Designing a minibinder for a Bacteroidales lipid-binding hydrolase

Our target is a lipid-binding hydrolase from Bacteroidales, or possibly one domain of it. The site is a group of beta strands and neighbouring loops, with a mix of aromatic and charged residues.

Target sequence: MKQINKLLVILLALVTFSSCETYGDYEIEYTAIYPLCGEWVVNVTGEDGGVLAEGVTCNTYNTTDDATDKMWIKMSVATNDWGVRGKIHCDVTSKSFDGDGIANLLHADDGINSTVTFNISGKVIVDGYTTQANTKVDAIEFTLTQNGKSMTVKGFRKTGWEGEDY

Starting binder, 82 residues: GSVEIEKIRIVRTGPSQLYVQVYVRSENKDLEEAKKLALEELKEAIEALKKLGYEPNSPKPEVELPGEIFLFIIPALDKKPQ

The predicted pose of the binder on its target:
Amino acid sequence: MKQINKLLVILLALVTFSSCETYGDYEIEYTAIYPLCGEWVVNVTGEDGGVLAEGVTCNTYNTTDDATDKMWIKMSVATNDWGVRGKIHCDVTSKSFDGDGIANLLHADDGINSTVTFNISGKVIVDGYTTQANTKVDAIEFTLTQNGKSMTVKGFRKTGWEGEDY
Amino acid sequence: GSVEIEKIRIVRTGPSQLYVQVYVRSENKDLEEAKKLALEELKEAIEALKKLGYEPNSPKPEVELPGEIFLFIIPALDKKPQ
Repeated sequence: MKQINKLLVILLALVTFSSCETYGDYEIEYTAIYPLCGEWVVNVTGEDGGVLAEGVTCNTYNTTDDATDKMWIKMSVATNDWGVRGKIHCDVTSKSFDGDGIANLLHADDGINSTVTFNISGKVIVDGYTTQANTKVDAIEFTLTQNGKSMTVKGFRKTGWEGEDY
Repeated sequence: GSVEIEKIRIVRTGPSQLYVQVYVRSENKDLEEAKKLALEELKEAIEALKKLGYEPNSPKPEVELPGEIFLFIIPALDKKPQ
């Protein structure tokens, strides 16, 4: 009985280890905010539904202390009034993120200090987008309010496959 | 100022997506020297990813402040068969 249970534990451990990914000397890890982390391709629309930017790259990533409730978001566009760079609150369980009065570092001439702030609210939707090649990928969407203007940003997690990432 | 690599991570951000992350400690918050060191260390990680079939984007180091640790991230895309 004990020997059989010990063997089962060893077998489960072996299966678990065989699922690990490695790249050379590096083990592939997950951040504390994994469902929210990524590189996205998005479109930005204004309050009137007008397209302000298409095919823009947006990045979301962990803080240096890998906090479970904080993330960075960065989206640079032709004008800083349509973009965002800041550290915001997130909730991994609900796959949502938000911020109120957050300094927009796209407006920081020194890269650190900005008097322009933004409000943001958004989420990641698992398998919320179907690409042209019929691949299901995670969607991202958020509202960005800055300088009295609101923008809607919607897109999906980049795949890297030809003809998929617009 | 003293600038040194704190750690290097490769993290999965999606089925075909990775980030290469370089954490650089800089006591004097010397961003340009930290960026230079991070780019040198990333060359080896980028070459390893290319050999495994990933297509790294151009290095676009992201800087996190506050504190003495900068975080530089280079996104990469997994080109595994569809």

The binder's first strand forms backbone hydrogen bonds with target Glu29. Its second lies against target Gly38, Glu39 and Tyr61, and its fourth reaches target Trp72, Lys74 and Arg85. Every structure and change in binding here is computed, not measured. Each trial is compared with the current lead, the best design so far.

From what the model says, Glu62Gln with Leu65Tyr likely has little effect on binding. Both sit on the fourth strand. Gln62 gives up the salt bridge to target Lys74 but still rests against it and against target Tyr61, while Tyr65 finds no lasting partner. The salt bridge therefore seems dispensable. We keep the starting design.

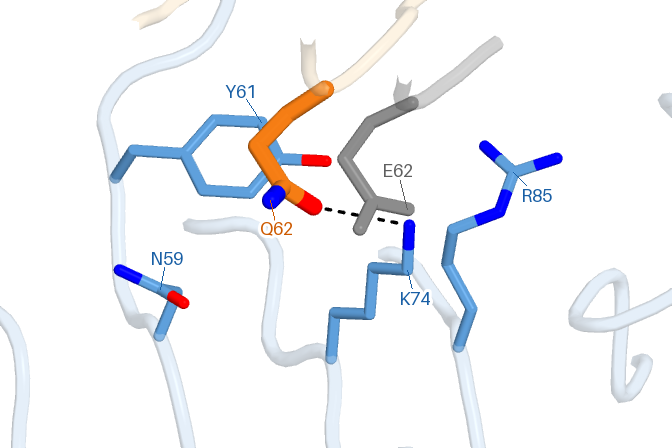
Glu62Gln, with the old side chain in gray, the new one in orange, and target Asn59, Tyr61, Lys74 and Arg85 in blue. Each close-up shows one of several predicted models, with close polar atoms joined by dashes; the description keeps to bonds found in a majority of the models.

Next come Ile10Glu and Ser16Val. Predicted verdict: a large loss. Ile10, on the first strand, lies against target Tyr26 and Ile28, and loop residue Ser16 hydrogen-bonds to the backbone of target Thr159. Adding charge to a hydrophobic contact or removing a hydroxyl could each be costly, but the variant cannot be placed reliably, so the cause stays open.

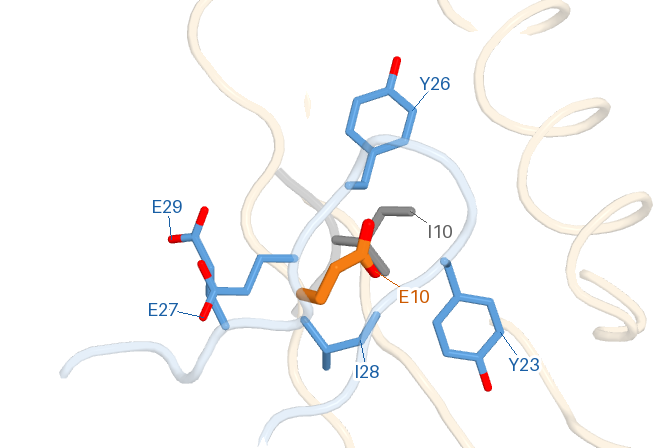
Ile10Glu laid onto the earlier pose, near target Tyr23, Tyr26, Ile28 and Glu29.

Asp78Leu is expected to improve binding. On the fifth strand, Asp78 only grazes target Thr159 and Trp161, and leucine brushes the same pair plus target Gly160. An uncharged side chain may suit this loop, though such faint contacts explain little. This variant becomes the current lead.

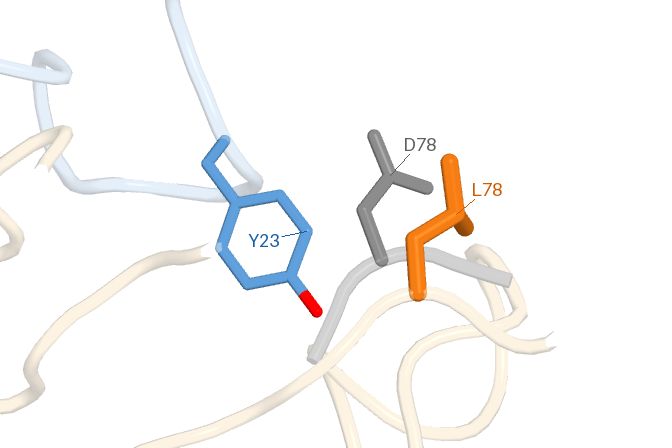
Asp78Leu, with target Tyr23 drawn.

Let's talk about Ile69Met with Lys80Glu. The pair leaves predicted binding about the same. Fifth-strand position 69 still touches target Thr64, and loop position 80 still touches target Trp161 despite the reversed charge. Both contacts appear tolerant, and neither mutation is kept.

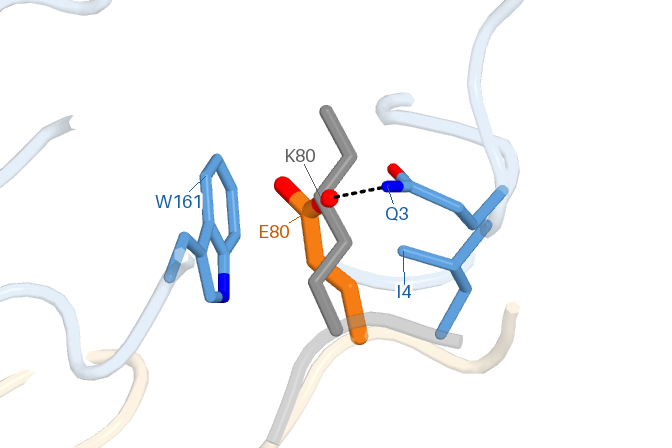
Lys80Glu with target Gln3, Ile4 and Trp161.

According to the model, Ile10Glu with Tyr19Met likely makes little difference to binding. Glu10 keeps the backbone hydrogen bond to target Glu29 but loses the packing against target Tyr23 and Tyr26. On the second strand, Met19 retains contact with target Tyr61 and none of tyrosine's hydrogen bonds. The binder shifts, however, and its helix gains contacts with target Lys6 and Leu14, which may compensate. The current lead stands.

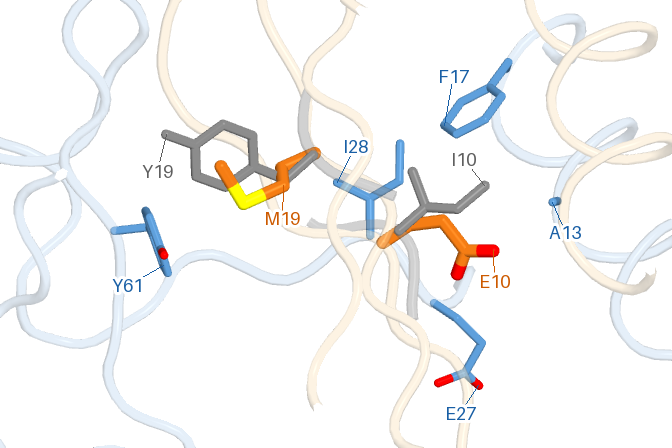
Tyr19Met and Ile10Glu, with the old binder laid onto the new pose, near target Phe17, Glu27, Ile28 and Tyr61.

Now take Ile10Asn with Lys80Leu. Predicted verdict: a large loss. No dependable pose emerges, so we have only the old contacts: Ile10 against target Tyr23 and Tyr26, and Lys80 against target Trp161. Since position 80 has tolerated change, suspicion falls on the polar asparagine, although the shifted Glu10 variant shows that losing isoleucine is sometimes tolerated.

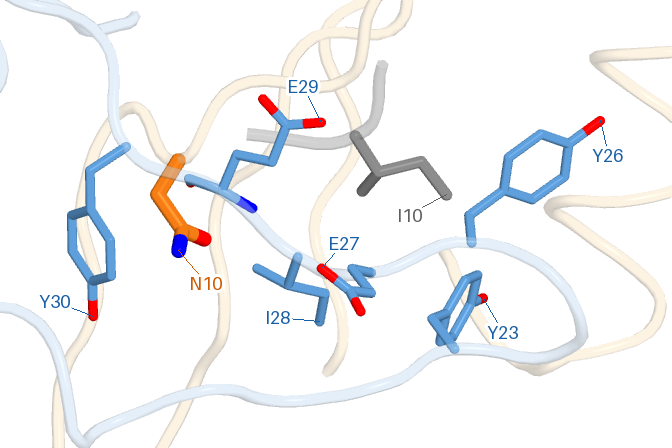
Ile10Asn laid onto the earlier pose, near target Tyr23, Tyr26, Ile28 and Glu29.

Arg12Tyr is expected to weaken binding. This first-strand position keeps its backbone bond to target Glu29 and its contact with target Tyr30, and the ring adds target Ile28 and Tyr34. But the salt bridge to target Glu21 goes, as does binder Tyr19's hydrogen bond to target Thr60. The extra packing apparently fails to repay such losses, and arginine stays.

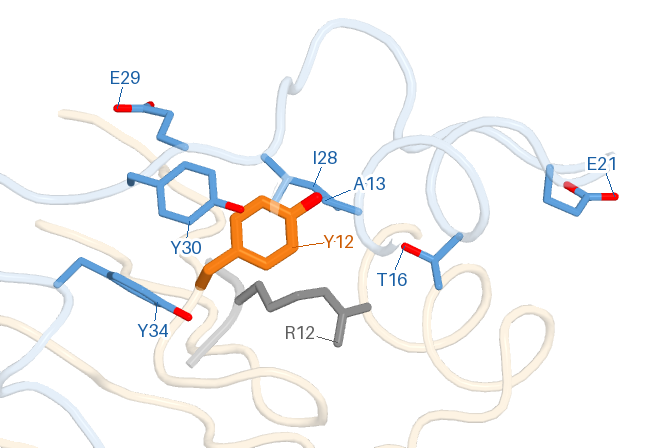
Arg12Tyr among target Glu21, Ile28, Glu29, Tyr30 and Tyr34.

Let's consider Ala48Arg with Asn57Thr. Together they help predicted binding. In the helix, Ala48 touches target Tyr23 and hydrogen-bonds to it through the backbone, whereas Arg48 has no settled partner here. Loop residue Thr57 preserves asparagine's hydrogen bond to target Glu39. Elsewhere, binder Ile10 gains contact with target Ile28, and binder Lys79 bonds to the backbone of target Gly160. The benefit may be indirect, and we cannot assign it to either mutation. Both join Leu78 in the current lead.

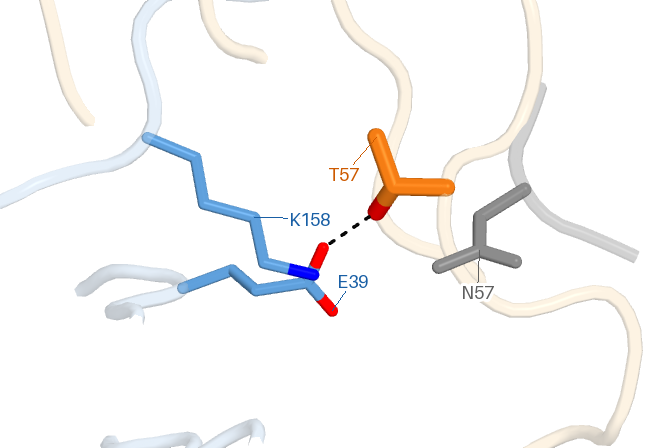
Asn57Thr beside target Glu39 and Lys158.

The model suggests that Lys80Leu alone likely has no real effect on binding. Leucine lies against target Trp161 just as lysine does. This strengthens the inference that Ile10Asn drives the loss when the two are paired. The current lead is unchanged.

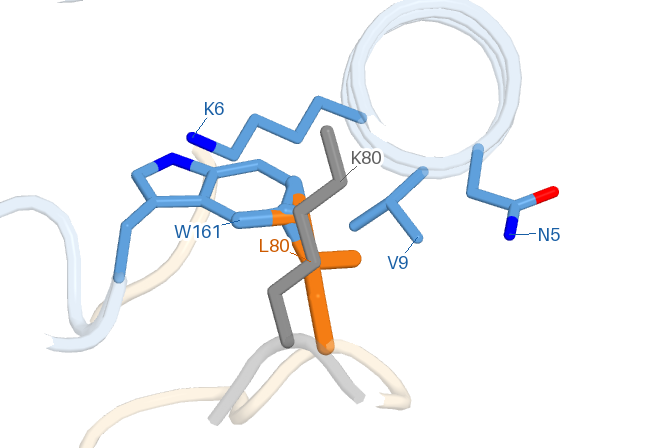
Lys80Leu with target Asn5, Lys6, Val9 and Trp161.

At the same position we have Lys80Ala. Predicted verdict: neutral. Even alanine reaches target Trp161, so neither length nor charge seems important here. Lysine remains.

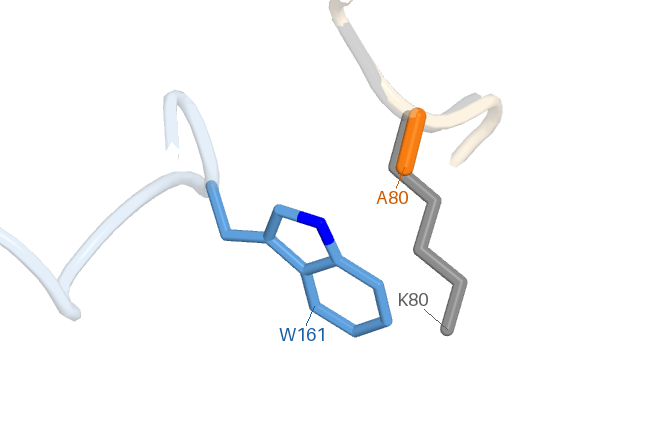
Lys80Ala beside target Trp161, with the old binder laid onto the new pose.

Gly14Asp is expected to weaken binding. Glycine, on the first strand, only skims target Tyr34 and Arg157. Aspartate forms a salt bridge with that arginine but also comes close to target Asp138. Repulsion may outweigh the new attraction, or the backbone may need glycine's flexibility. We keep Gly14.

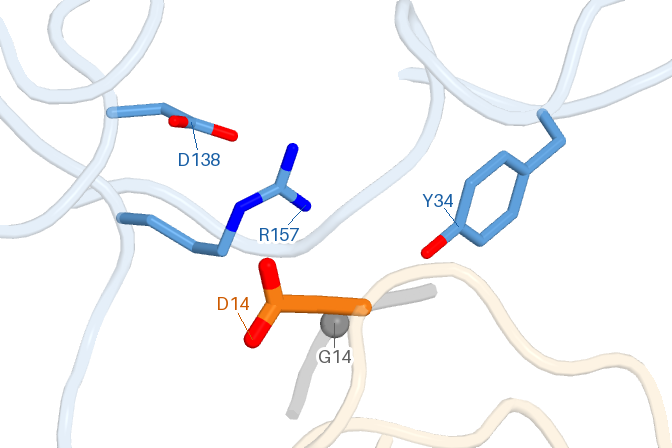
Gly14Asp with target Tyr34, Asp138 and Arg157.

Let's turn to Tyr19Asn with Ile69Asn. The pair hurts predicted binding. Tyr19 nestles against target Cys37, Gly38 and Tyr61, hydrogen-bonding to target Asn59 and nearby backbone, while the shorter Asn19 hardly reaches target Tyr61. Asn69 loses isoleucine's hold on target Thr64. Lost packing is a plausible cause, but this trial cannot divide the cost between the two mutations. Both are dropped.

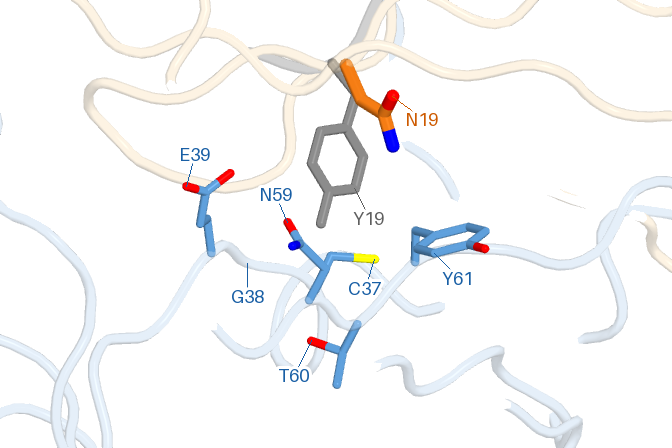
Tyr19Asn with target Cys37, Gly38, Glu39, Asn59, Thr60 and Tyr61.

From what the model says, Leu65Phe likely leaves binding much as it is. Leucine touches target Ala108 in the current lead, and phenylalanine makes no persistent contact. As with tyrosine earlier, a ring here seems to find nothing to grip. Leucine stays.

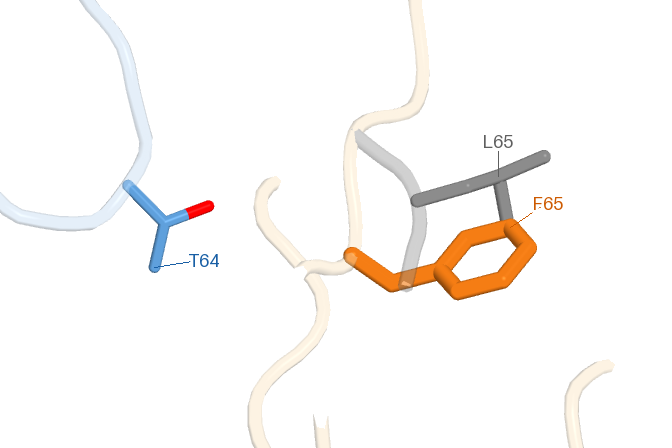
Leu65Phe near target Thr64, with the old binder laid onto the new pose.

In the helix, we try Leu49Phe. Predicted verdict: neutral. Phenylalanine keeps leucine's contact with target Tyr23 and adds target Ile28, while binder Val11 loses touch with target Glu29. These changes may offset each other, and the current lead stands.

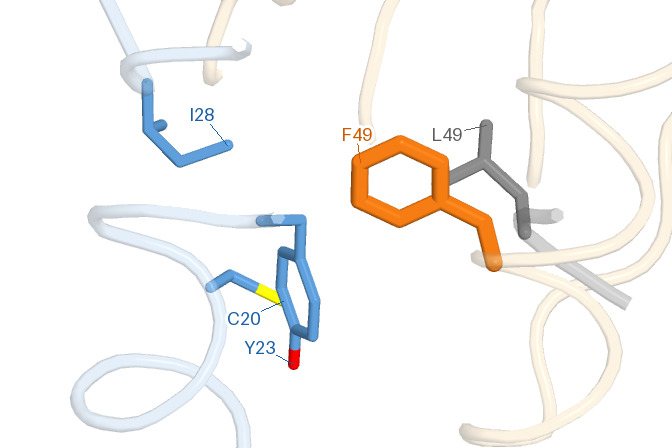
Leu49Phe with target Cys20, Tyr23 and Ile28.

Pro66Glu is expected to improve binding greatly. Proline, on the fourth strand, has no stable target contact. Glutamate lies against target Thr63, Thr64 and Trp72, hydrogen-bonds to that tryptophan and the Thr64 backbone, and forms a salt bridge with target Lys87. Binder Glu64 meanwhile gives up contacts with those threonines, gaining a hydrogen bond to target Tyr61 and a salt bridge with target Arg85. Each glutamate now has a basic partner, which probably outweighs Glu66's closeness to target Asp65. The mutation is kept.

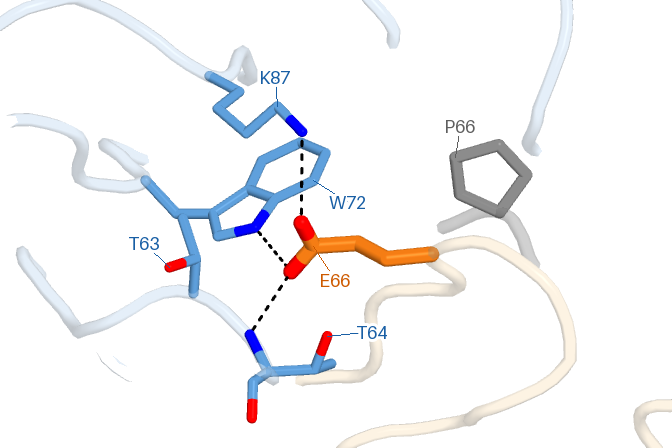
Pro66Glu with target Thr63, Thr64, Trp72 and Lys87.

The best design overall carries Ala48Arg, Asn57Thr, Pro66Glu and Asp78Leu, and is predicted to bind far better than the start. Its interface is modelled with confidence, and here binder Arg48 forms a salt bridge with target Asp25 and leans on target Tyr26.

Final sequence: GSVEIEKIRIVRTGPSQLYVQVYVRSENKDLEEAKKLALEELKEAIERLKKLGYEPTSPKPEVELEGEIFLFIIPALLKKPQ

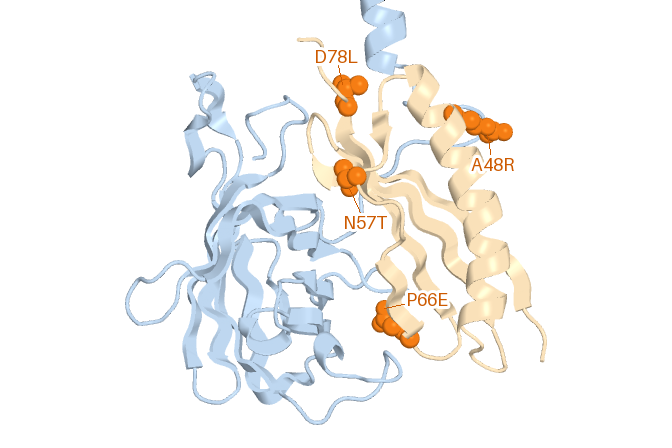
The whole final complex, with the target in pale blue, the binder in pale orange and the side chains that differ from the start as orange spheres.

What does this target want? Most clearly, the predictions favor glutamate at binder position 66, working beside Glu64 against target Trp72, Arg85 and Lys87. They also favor a first strand paired with target Glu29, carrying a hydrophobic residue at 10, arginine over tyrosine at 12 and glycine over aspartate at 14. Binder positions 19 and 69 appear to suit side chains that can pack against target Tyr61 and Thr64, respectively. Leucine is preferred to aspartate at 78, and Arg48 and Thr57 are supported as a pair.

Binder positions 49, 62, 65 and 80 look tolerant of the substitutions tried. The predictions argue against polar residues at 10 if the pose is to be preserved, against asparagines at 19 and 69 together, and against adding an aromatic ring or a salt bridge without checking what it displaces and which charges lie nearby.